Mutating a nanobody against the YcgL domain-containing protein IDAT_07485

The target was the YcgL domain-containing protein IDAT_07485, or possibly one domain of it. The site spanned helices, loops and a short stretch of strand, with leucines and prolines lying among charged and polar side chains.

Target sequence: MLCAVYRSPKRADTYLYMAHPADFSLLPETLAKSFGQPQKVMVIALNDERKLARLSIAELKQHLEDPGFYLQLPPQPENLLKKELAK

Starting nanobody: EVQLVESGGGLVQPGGSLRLSCAASGFFLSYFHMSWVRQAPGKGLEWIGRIYARGRTDYNPSLKSLVTISRDNSKNTLYLQMNSLRAEDTATYYCATNTPGGPGGIRADYWGQGTTVTVSS

In silico complex, binder last:
Amino acid sequence: MLCAVYRSPKRADTYLYMAHPADFSLLPETLAKSFGQPQKVMVIALNDERKLARLSIAELKQHLEDPGFYLQLPPQPENLLKKELAK
Amino acid sequence: EVQLVESGGGLVQPGGSLRLSCAASGFFLSYFHMSWVRQAPGKGLEWIGRIYARGRTDYNPSLKSLVTISRDNSKNTLYLQMNSLRAEDTATYYCATNTPGGPGGIRADYWGQGTTVTVSS
């Protein structure tokens, strides 16, 4: 399974993951407007052993199935709950 | 700026009911899978359930009969309805994005600050 990754020209550090080739009709109109013209960054092959920084391949596949995209927002500057759990 | 803010926690008697809210800003909830997660004092995180971007829900089997997750997209707000509350339901309750299901346990892109529920006579 191939996944295309797009960067937003309007929102800093904001990325959109979609099945490749991408069907942009899957995007809500409000998201398409706020994201701007998608700028393709890369196409990656998805397999169960591949590691992504923010989520598992299984989780990404779930998003690509429902709702058809994964929107990656800028990371939370400080995740105090994550720090607590890492103990 | 992206924020998740839980509210509606408080003191409730055993057998009672409570509805928690999670107000989102900076994004629309319907773009994401959203979860409720809780942490009892001195315990680890326990996943309660999830609403998918298109509205399907699934739940922790041990809690399924006691909880209902819903959302109101016009208010950009997620809800957790809890019924037949017991002392063991005392916890801090969090809403979170894109959880659970990955290897390595419960994790999220964004967490709320939590709201505390105390179930006591």

All structures and effects on binding described here came from computation, not from experiment. Residues are numbered sequentially along each chain, without an antibody numbering scheme. Mutations were always in the binder, and each mutant was built from and compared with the incumbent, the best design up to that point.

The first mutant changed His33 to Tyr and Tyr110 to Trp. In CDR1, His33 had touched target Gln62 and His63 and hydrogen-bonded to the Asp66 backbone. In CDR3, Tyr110 had lain against target Leu73 and Gln76 and bonded to the Pro74 backbone. The prediction was a neutral change, and the incumbent stayed. Tyr33 kept the histidine's partners, while Trp110 shifted to target Pro75, Gln76 and Pro77, so the new rings probably offered comparable contacts.

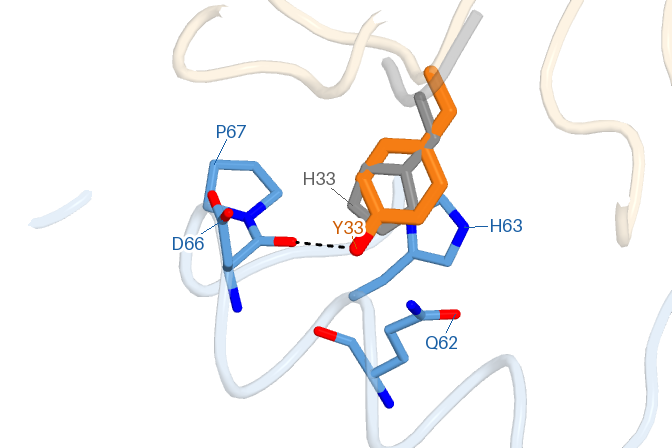
His33 to Tyr beside target Gln62, His63, Asp66 and Pro67, with the old side chain gray, the new one orange and target residues blue. The close-ups each come from a single predicted structure, whose polar contacts are dashed; the text goes by what most predictions agree on, which may be fewer bonds.

Pro103 to Leu came with Tyr110 to Leu, both in CDR3. Pro103 had made no lasting contact, whereas Tyr110 had covered target Leu73 and Gln76. The swap left a much weaker predicted binder. It could not be placed reliably on the target, so contacts offered no explanation, though the rigid proline may have been shaping the loop.

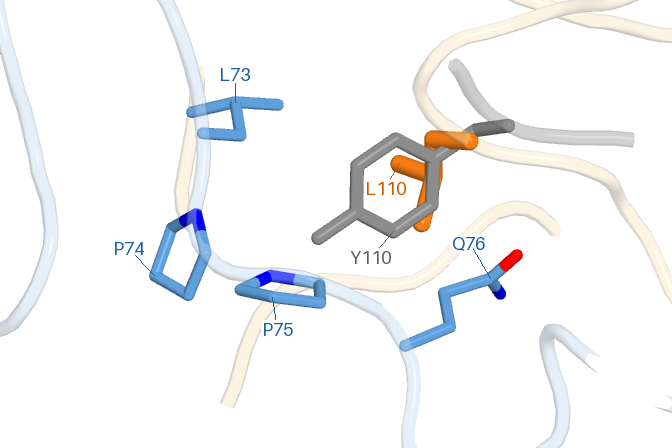
Tyr110 to Leu beside target Leu73, Pro74, Pro75 and Gln76.

Next came Tyr52 to Asn in CDR2 and Asp109 to His in CDR3. Tyr52 had only grazed target Asp66, while Asp109 had formed a salt bridge with target Arg54 and a hydrogen bond with target Tyr70. Predicted affinity fell sharply, and no dependable complex emerged. Histidine lacks the negative charge that bridge needed, a plausible cause, although the loss of Tyr52 may also have mattered.

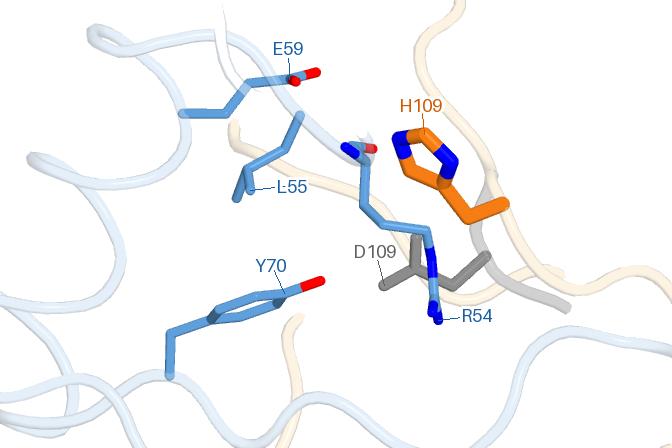
Asp109 to His, laid onto the incumbent's pose, near target Arg54 and Tyr70.

Within CDR1, Phe28 to Tyr was paired with Tyr31 to Arg. Phe28 had rested on target Thr30. Tyr31 had nestled among target Pro28, Leu31 and Leu71, hydrogen-bonding to Thr30 and the Leu31 backbone. The computed result was a large setback, with the binding geometry uncertain. A charged arginine probably suited this largely nonpolar patch poorly.

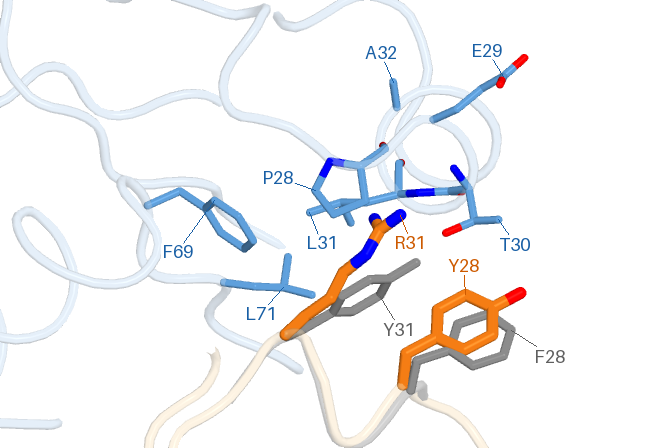
Tyr31 to Arg and Phe28 to Tyr, laid onto the incumbent's pose, near target Pro28, Thr30, Leu31 and Leu71.

Another CDR1 mutant combined Phe27 to Asn with Tyr31 to Gln. Phe27 had touched target Leu73, and Tyr31 the patch around target Leu31. These substitutions made a far weaker binder in the model, with no settled orientation. Both amides are neutral, which suggested that losing aromatic surface could be costly even without adding charge.

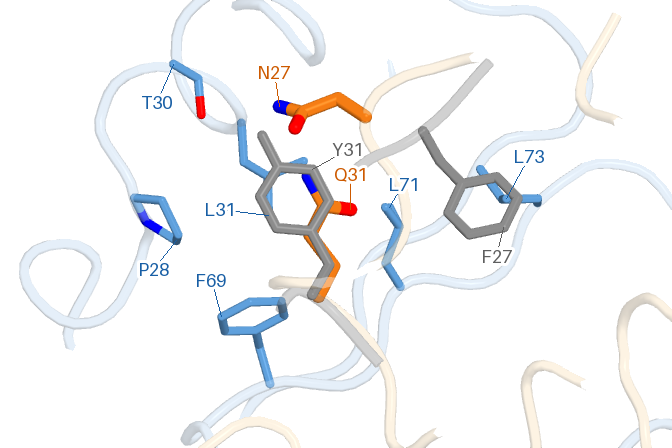
Tyr31 to Gln and Phe27 to Asn, laid onto the incumbent's pose, near target Leu31, Leu71 and Leu73.

Binder Arg54 to His in CDR2 accompanied Arg107 to Glu in CDR3. The former arginine had packed against and hydrogen-bonded to target Asp66 and Pro67. The latter had bridged to target Glu59, touched Leu55 and bonded to the backbone of the target's own Arg54. Expected affinity dropped steeply, and the binder's position became unclear. Removing positive charges opposite acidic residues, and setting a glutamate against target Glu59, probably turned attraction into repulsion.

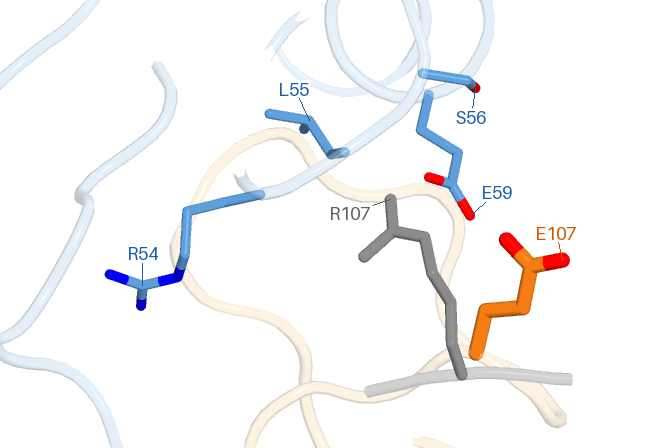
Arg107 to Glu, laid onto the incumbent's pose, near target Arg54, Leu55 and Glu59.

Arg50 to Gly in CDR2 was tried with Gly102 to Lys in CDR3. Arg50 had brushed target Gln62, and Gly102 had no regular partner. The prediction was a setback. Neither new residue engaged the target, but binder His33 lost its contact with target Gln62, and binder Arg54 its backbone bond to target Asp66. Adding or removing glycine alters flexibility, so the effect may have passed through loop shape.

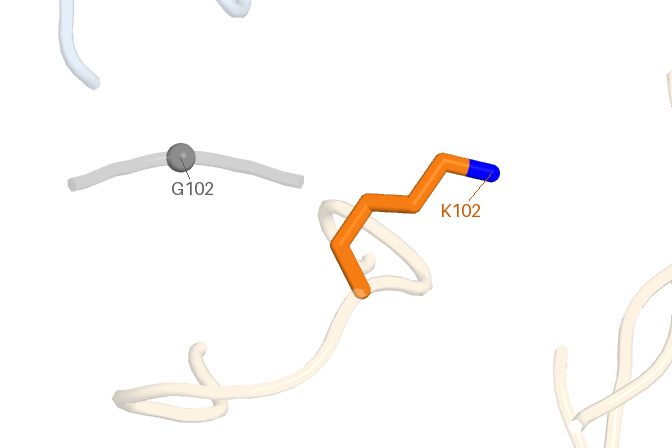
Gly102 to Lys, with the old binder laid onto the new pose and no target residue close enough to draw.

Tyr31 to Asp and Tyr110 to Met replaced the rings lying against target Leu31 and Leu73, respectively. The exchange left a much weaker predicted binder that could not be positioned with confidence. Aspartate is short and costly to strip of water, making it a likely misfit for the patch that Tyr31 had covered.

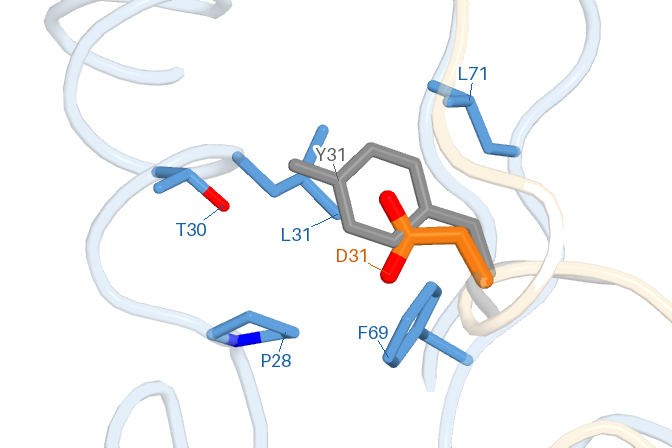
Tyr31 to Asp, laid onto the incumbent's pose, near target Pro28, Thr30, Leu31 and Leu71.

In CDR3, Pro100 to Tyr was combined with Tyr110 to Thr. Pro100 had scarcely reached target Glu59, while Tyr110 had engaged target Leu73, Pro74 and Gln76. Predicted affinity improved, and this mutant became the incumbent. Tyr100 packed against target Leu55 and Glu59 and hydrogen-bonded to His63, whereas Thr110 only skimmed target Gln76. The new ring and hydroxyl at position 100 apparently outweighed the contacts given up at 110.

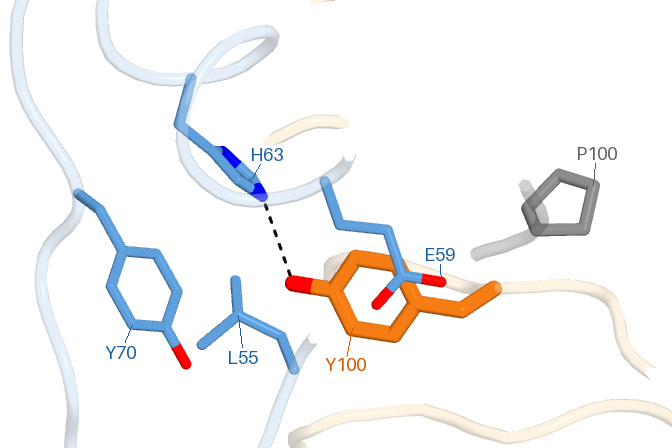
Pro100 to Tyr beside target Leu55, Glu59, His63 and Tyr70.

Tyr31 to Trp followed, together with Arg107 to Lys. Tyr31 had occupied the patch of target Pro28, Leu31 and Leu71, and Arg107 had held target Glu59 and the target Arg54 backbone. The computed result was an improvement, and both mutations were carried forward. Trp31 kept that packing and the hydrogen bond to target Thr30, while spreading onto target Thr30 and Ser34. Lys107 merely brushed target Arg54. The broader ring was therefore the likelier source of the gain, though it was not tested alone.

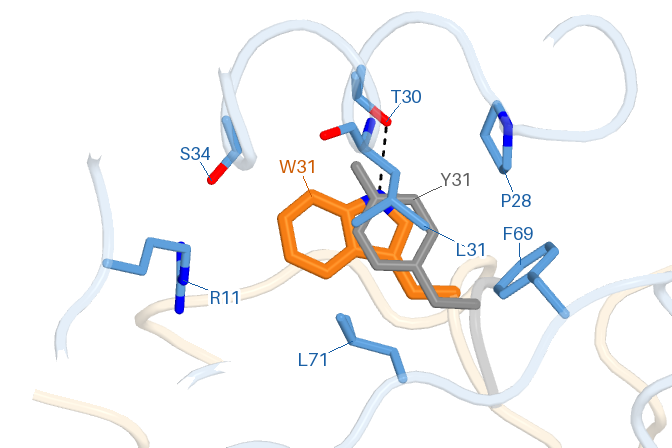
Tyr31 to Trp among target Pro28, Thr30, Leu31, Ser34 and Leu71.

Phe28 to Ser in CDR1 came with Asn98 to Arg in CDR3. The old residues had rested on target Thr30 and His63, respectively. The substitutions produced a far weaker binder in the model. Ser28 hardly reached Thr30, while Arg98 kept His63, touched target Tyr70 and bonded to the target Leu71 backbone. Lost aromatic packing, or the cost of burying a bulky charge, may have exceeded the value of those additions.

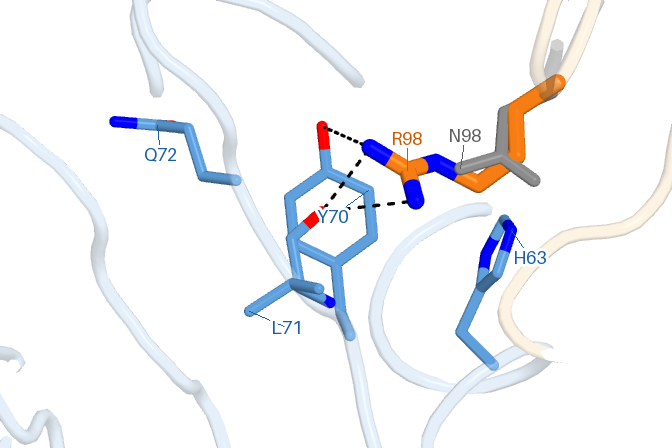
Asn98 to Arg beside target His63, Tyr70, Leu71 and Gln72.

Trp31 to Tyr was paired with binder Arg54 to Ser. Trp31 had covered the patch around target Leu31, and the arginine had formed a salt bridge with target Asp66 while packing and hydrogen-bonding at Pro67. Expected affinity worsened greatly, and no trustworthy arrangement was found. Since Tyr31 had served in earlier incumbents, the serine's lack of reach and charge was the stronger suspect, although the smaller ring may have contributed.

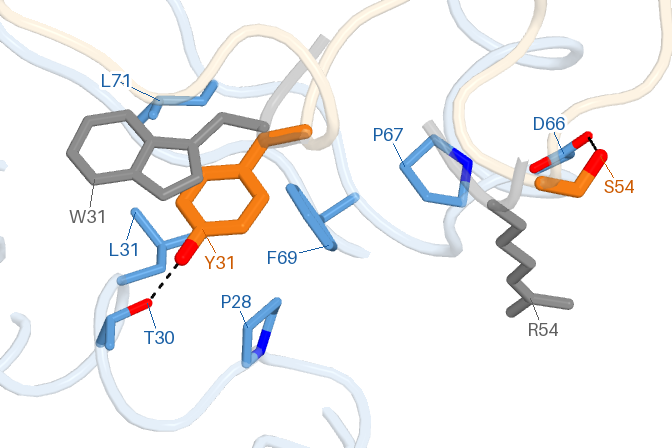
Trp31 to Tyr and binder Arg54 to Ser, with target Pro28, Leu31, Asp66 and Pro67.

Binder Arg54 to Lys was then combined with Thr110 to Tyr. The arginine had held target Asp66 and Pro67, and Thr110 had lightly touched target Gln76 and Asn79. The prediction amounted to a neutral change, so the incumbent remained. Lys54 kept only the packing on Pro67, while Tyr110 recovered target Leu73, Pro74 and Gln76. Either a loss and a gain cancelled, or neither mutation mattered much.

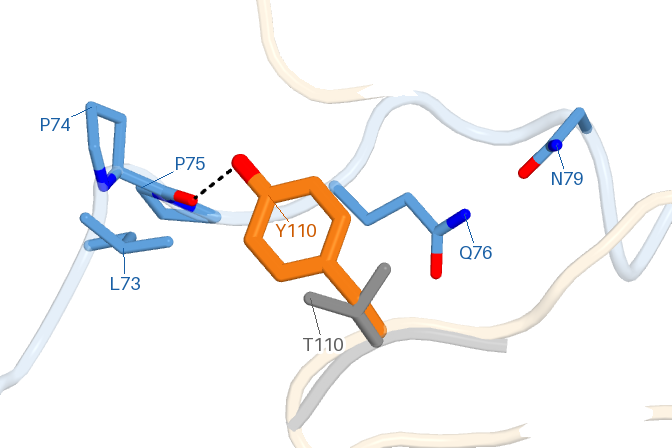
Thr110 to Tyr beside target Leu73, Pro74, Gln76 and Asn79.

Thr99 to Phe and Gly101 to Thr flanked binder Tyr100 in CDR3. Thr99 had made no persistent contact, and Gly101 had just grazed target Glu59. Swapping them in gave a stronger predicted binder, which became the incumbent. Neither new side chain held the target, but binder Lys107 gained a salt bridge to target Glu59 as Tyr100 left target Leu55. The loop may have settled differently, since direct contacts did not explain the gain.

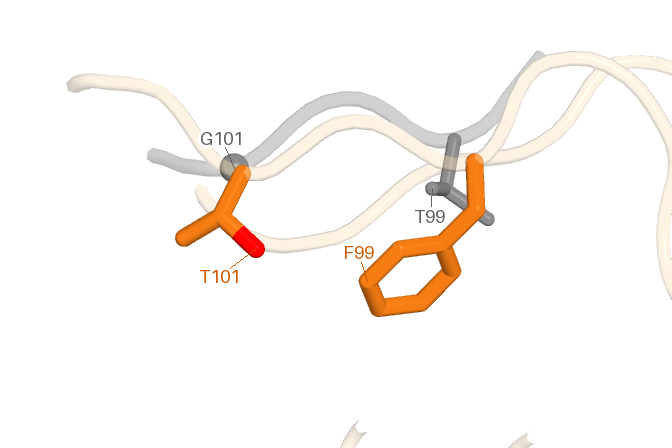
Gly101 to Thr and Thr99 to Phe, with no target residue close enough to draw.

Ala53 to Leu in CDR2 accompanied Tyr100 to Arg in CDR3. Ala53 had touched target Pro67, and Tyr100 had lain against target Glu59. Computed affinity declined. Leu53 extended to target Pro28 and Phe69, and Arg100 bridged to Glu59 and bonded to the target Arg54 backbone, yet binder Arg56 lost its salt bridge with target Asp66. The added contacts may have come at the price of a poorer fit in CDR2.

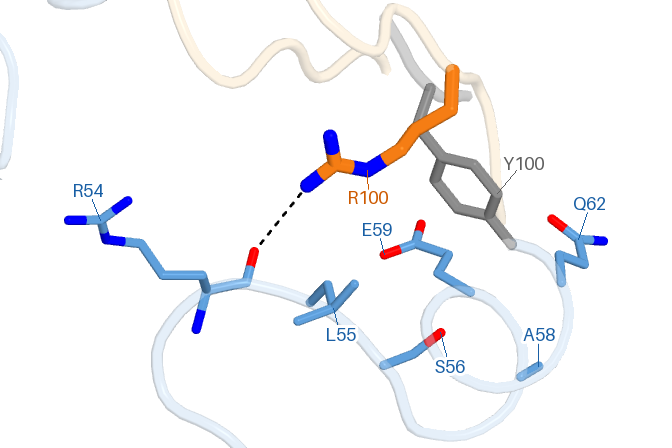
Tyr100 to Arg beside target Arg54, Leu55, Glu59 and Gln62.

Binder Arg54 to His was tried with Lys107 to Asn. The old side chains had formed salt bridges with target Asp66 and Glu59, respectively, and the arginine had also held target Pro67. The predicted outcome was a severe setback. His54 made only a hydrogen bond to Asp66, and Asn107 found no stable partner. Shorter, largely uncharged residues seemed poor substitutes opposite these acids.

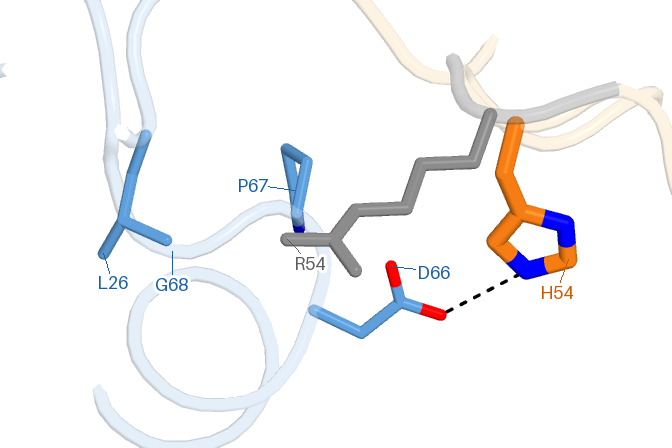
Binder Arg54 to His beside target Leu26, Asp66, Pro67 and Gly68.

In CDR3, Lys107 to Met came with Asp109 to Tyr. Lys107 had paired with target Glu59, and Asp109 had hydrogen-bonded to target Tyr70. The exchange left a far weaker modelled binder with no reliable placement. Methionine has roughly lysine's length without its charge, and tyrosine may have crowded the aspartate's space, so either could have been responsible.

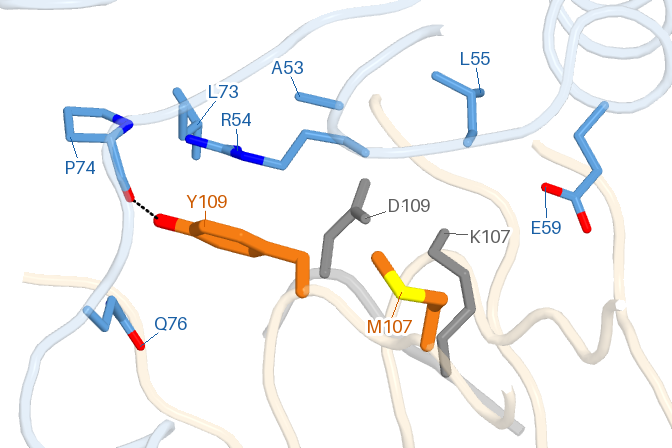
Asp109 to Tyr and Lys107 to Met, with target Arg54, Glu59, Leu73 and Gln76.

Phe27 to Ala and His33 to Asn both lay in CDR1. Phe27 had by then only skimmed target Leu73, while His33 had touched target Pro67 and bonded to the Asp66 backbone. Predicted affinity fell. Ala27 lost contact, Asn33 merely grazed target His63, Asp66 and Pro67, and binder Arg54 lost its bridge to Asp66. A ring at position 33, whether histidine or tyrosine, may have helped support this region.

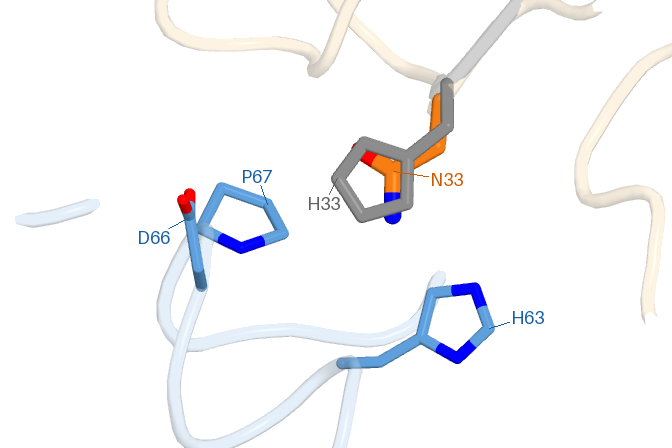
His33 to Asn beside target His63, Asp66 and Pro67.

Tyr52 to Pro in CDR2 was combined with Tyr100 to Phe in CDR3. Tyr52 had brushed target Asp66, and Tyr100 had packed against target Glu59. The computed result was a setback. Phe100 preserved that packing, but binder Arg54 and Arg56 both lost their bridges to target Asp66, and the former stopped packing against target Pro67. Proline may have distorted CDR2, though a role for the missing hydroxyl at position 100 could not be excluded.

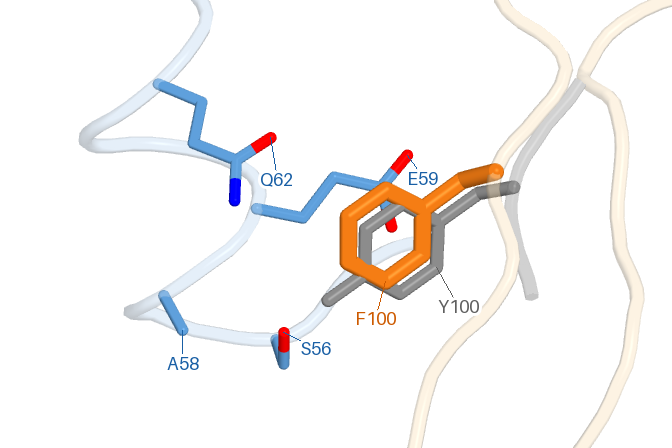
Tyr100 to Phe beside target Ser56, Ala58, Glu59 and Gln62.

The best design overall carried Tyr31 to Trp, Thr99 to Phe, Pro100 to Tyr, Gly101 to Thr, Arg107 to Lys and Tyr110 to Thr. It was predicted to bind far better than the starting nanobody, and its interface was modelled with confidence.

Final nanobody: EVQLVESGGGLVQPGGSLRLSCAASGFFLSWFHMSWVRQAPGKGLEWIGRIYARGRTDYNPSLKSLVTISRDNSKNTLYLQMNSLRAEDTATYYCATNFYTGPGGIKADTWGQGTTVTVSS

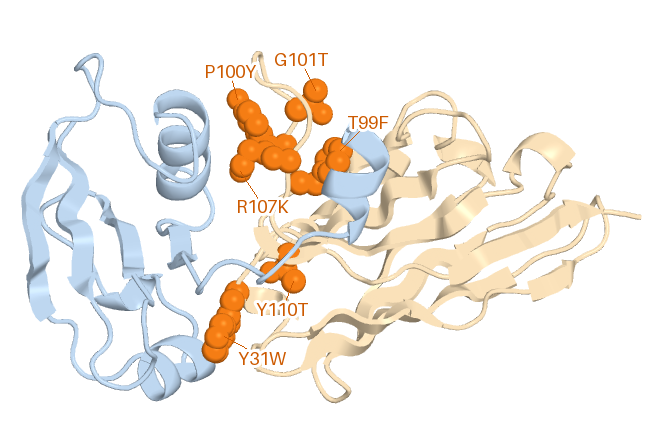
The whole final complex, with the target pale blue, the binder pale orange and the side chains that differ from the start as orange spheres.

Because mutations came in pairs, the preferences at single positions remained inferences. The predictions favored an aromatic CDR1, with Trp31 over target Pro28, Leu31 and Leu71, Phe28 on target Thr30, Phe32 on target Leu71 and Leu73, and a ring at position 33. They favored long, positive side chains at binder positions 54 and 56, facing target Asp66, and at 107, facing target Glu59. In CDR3 they also favored Tyr100 against Glu59, flanked by Phe99 and Thr101, along with the small polar Asn98 at target His63 and Asp109 at target Tyr70. Position 110 accepted threonine or an aromatic ring. The binder's unmutated framework completed the interface at target Leu73, Gln76, Leu81 and Leu85.

The predictions disfavored charged or amide side chains at binder position 31, loss of positive charge at 54 or 107, and bulky replacements for Asn98 or Asp109. They also argued for caution with glycine and proline changes at binder positions 50, 52, 102 and 103, where residues with little target contact of their own may have held the loops in shape.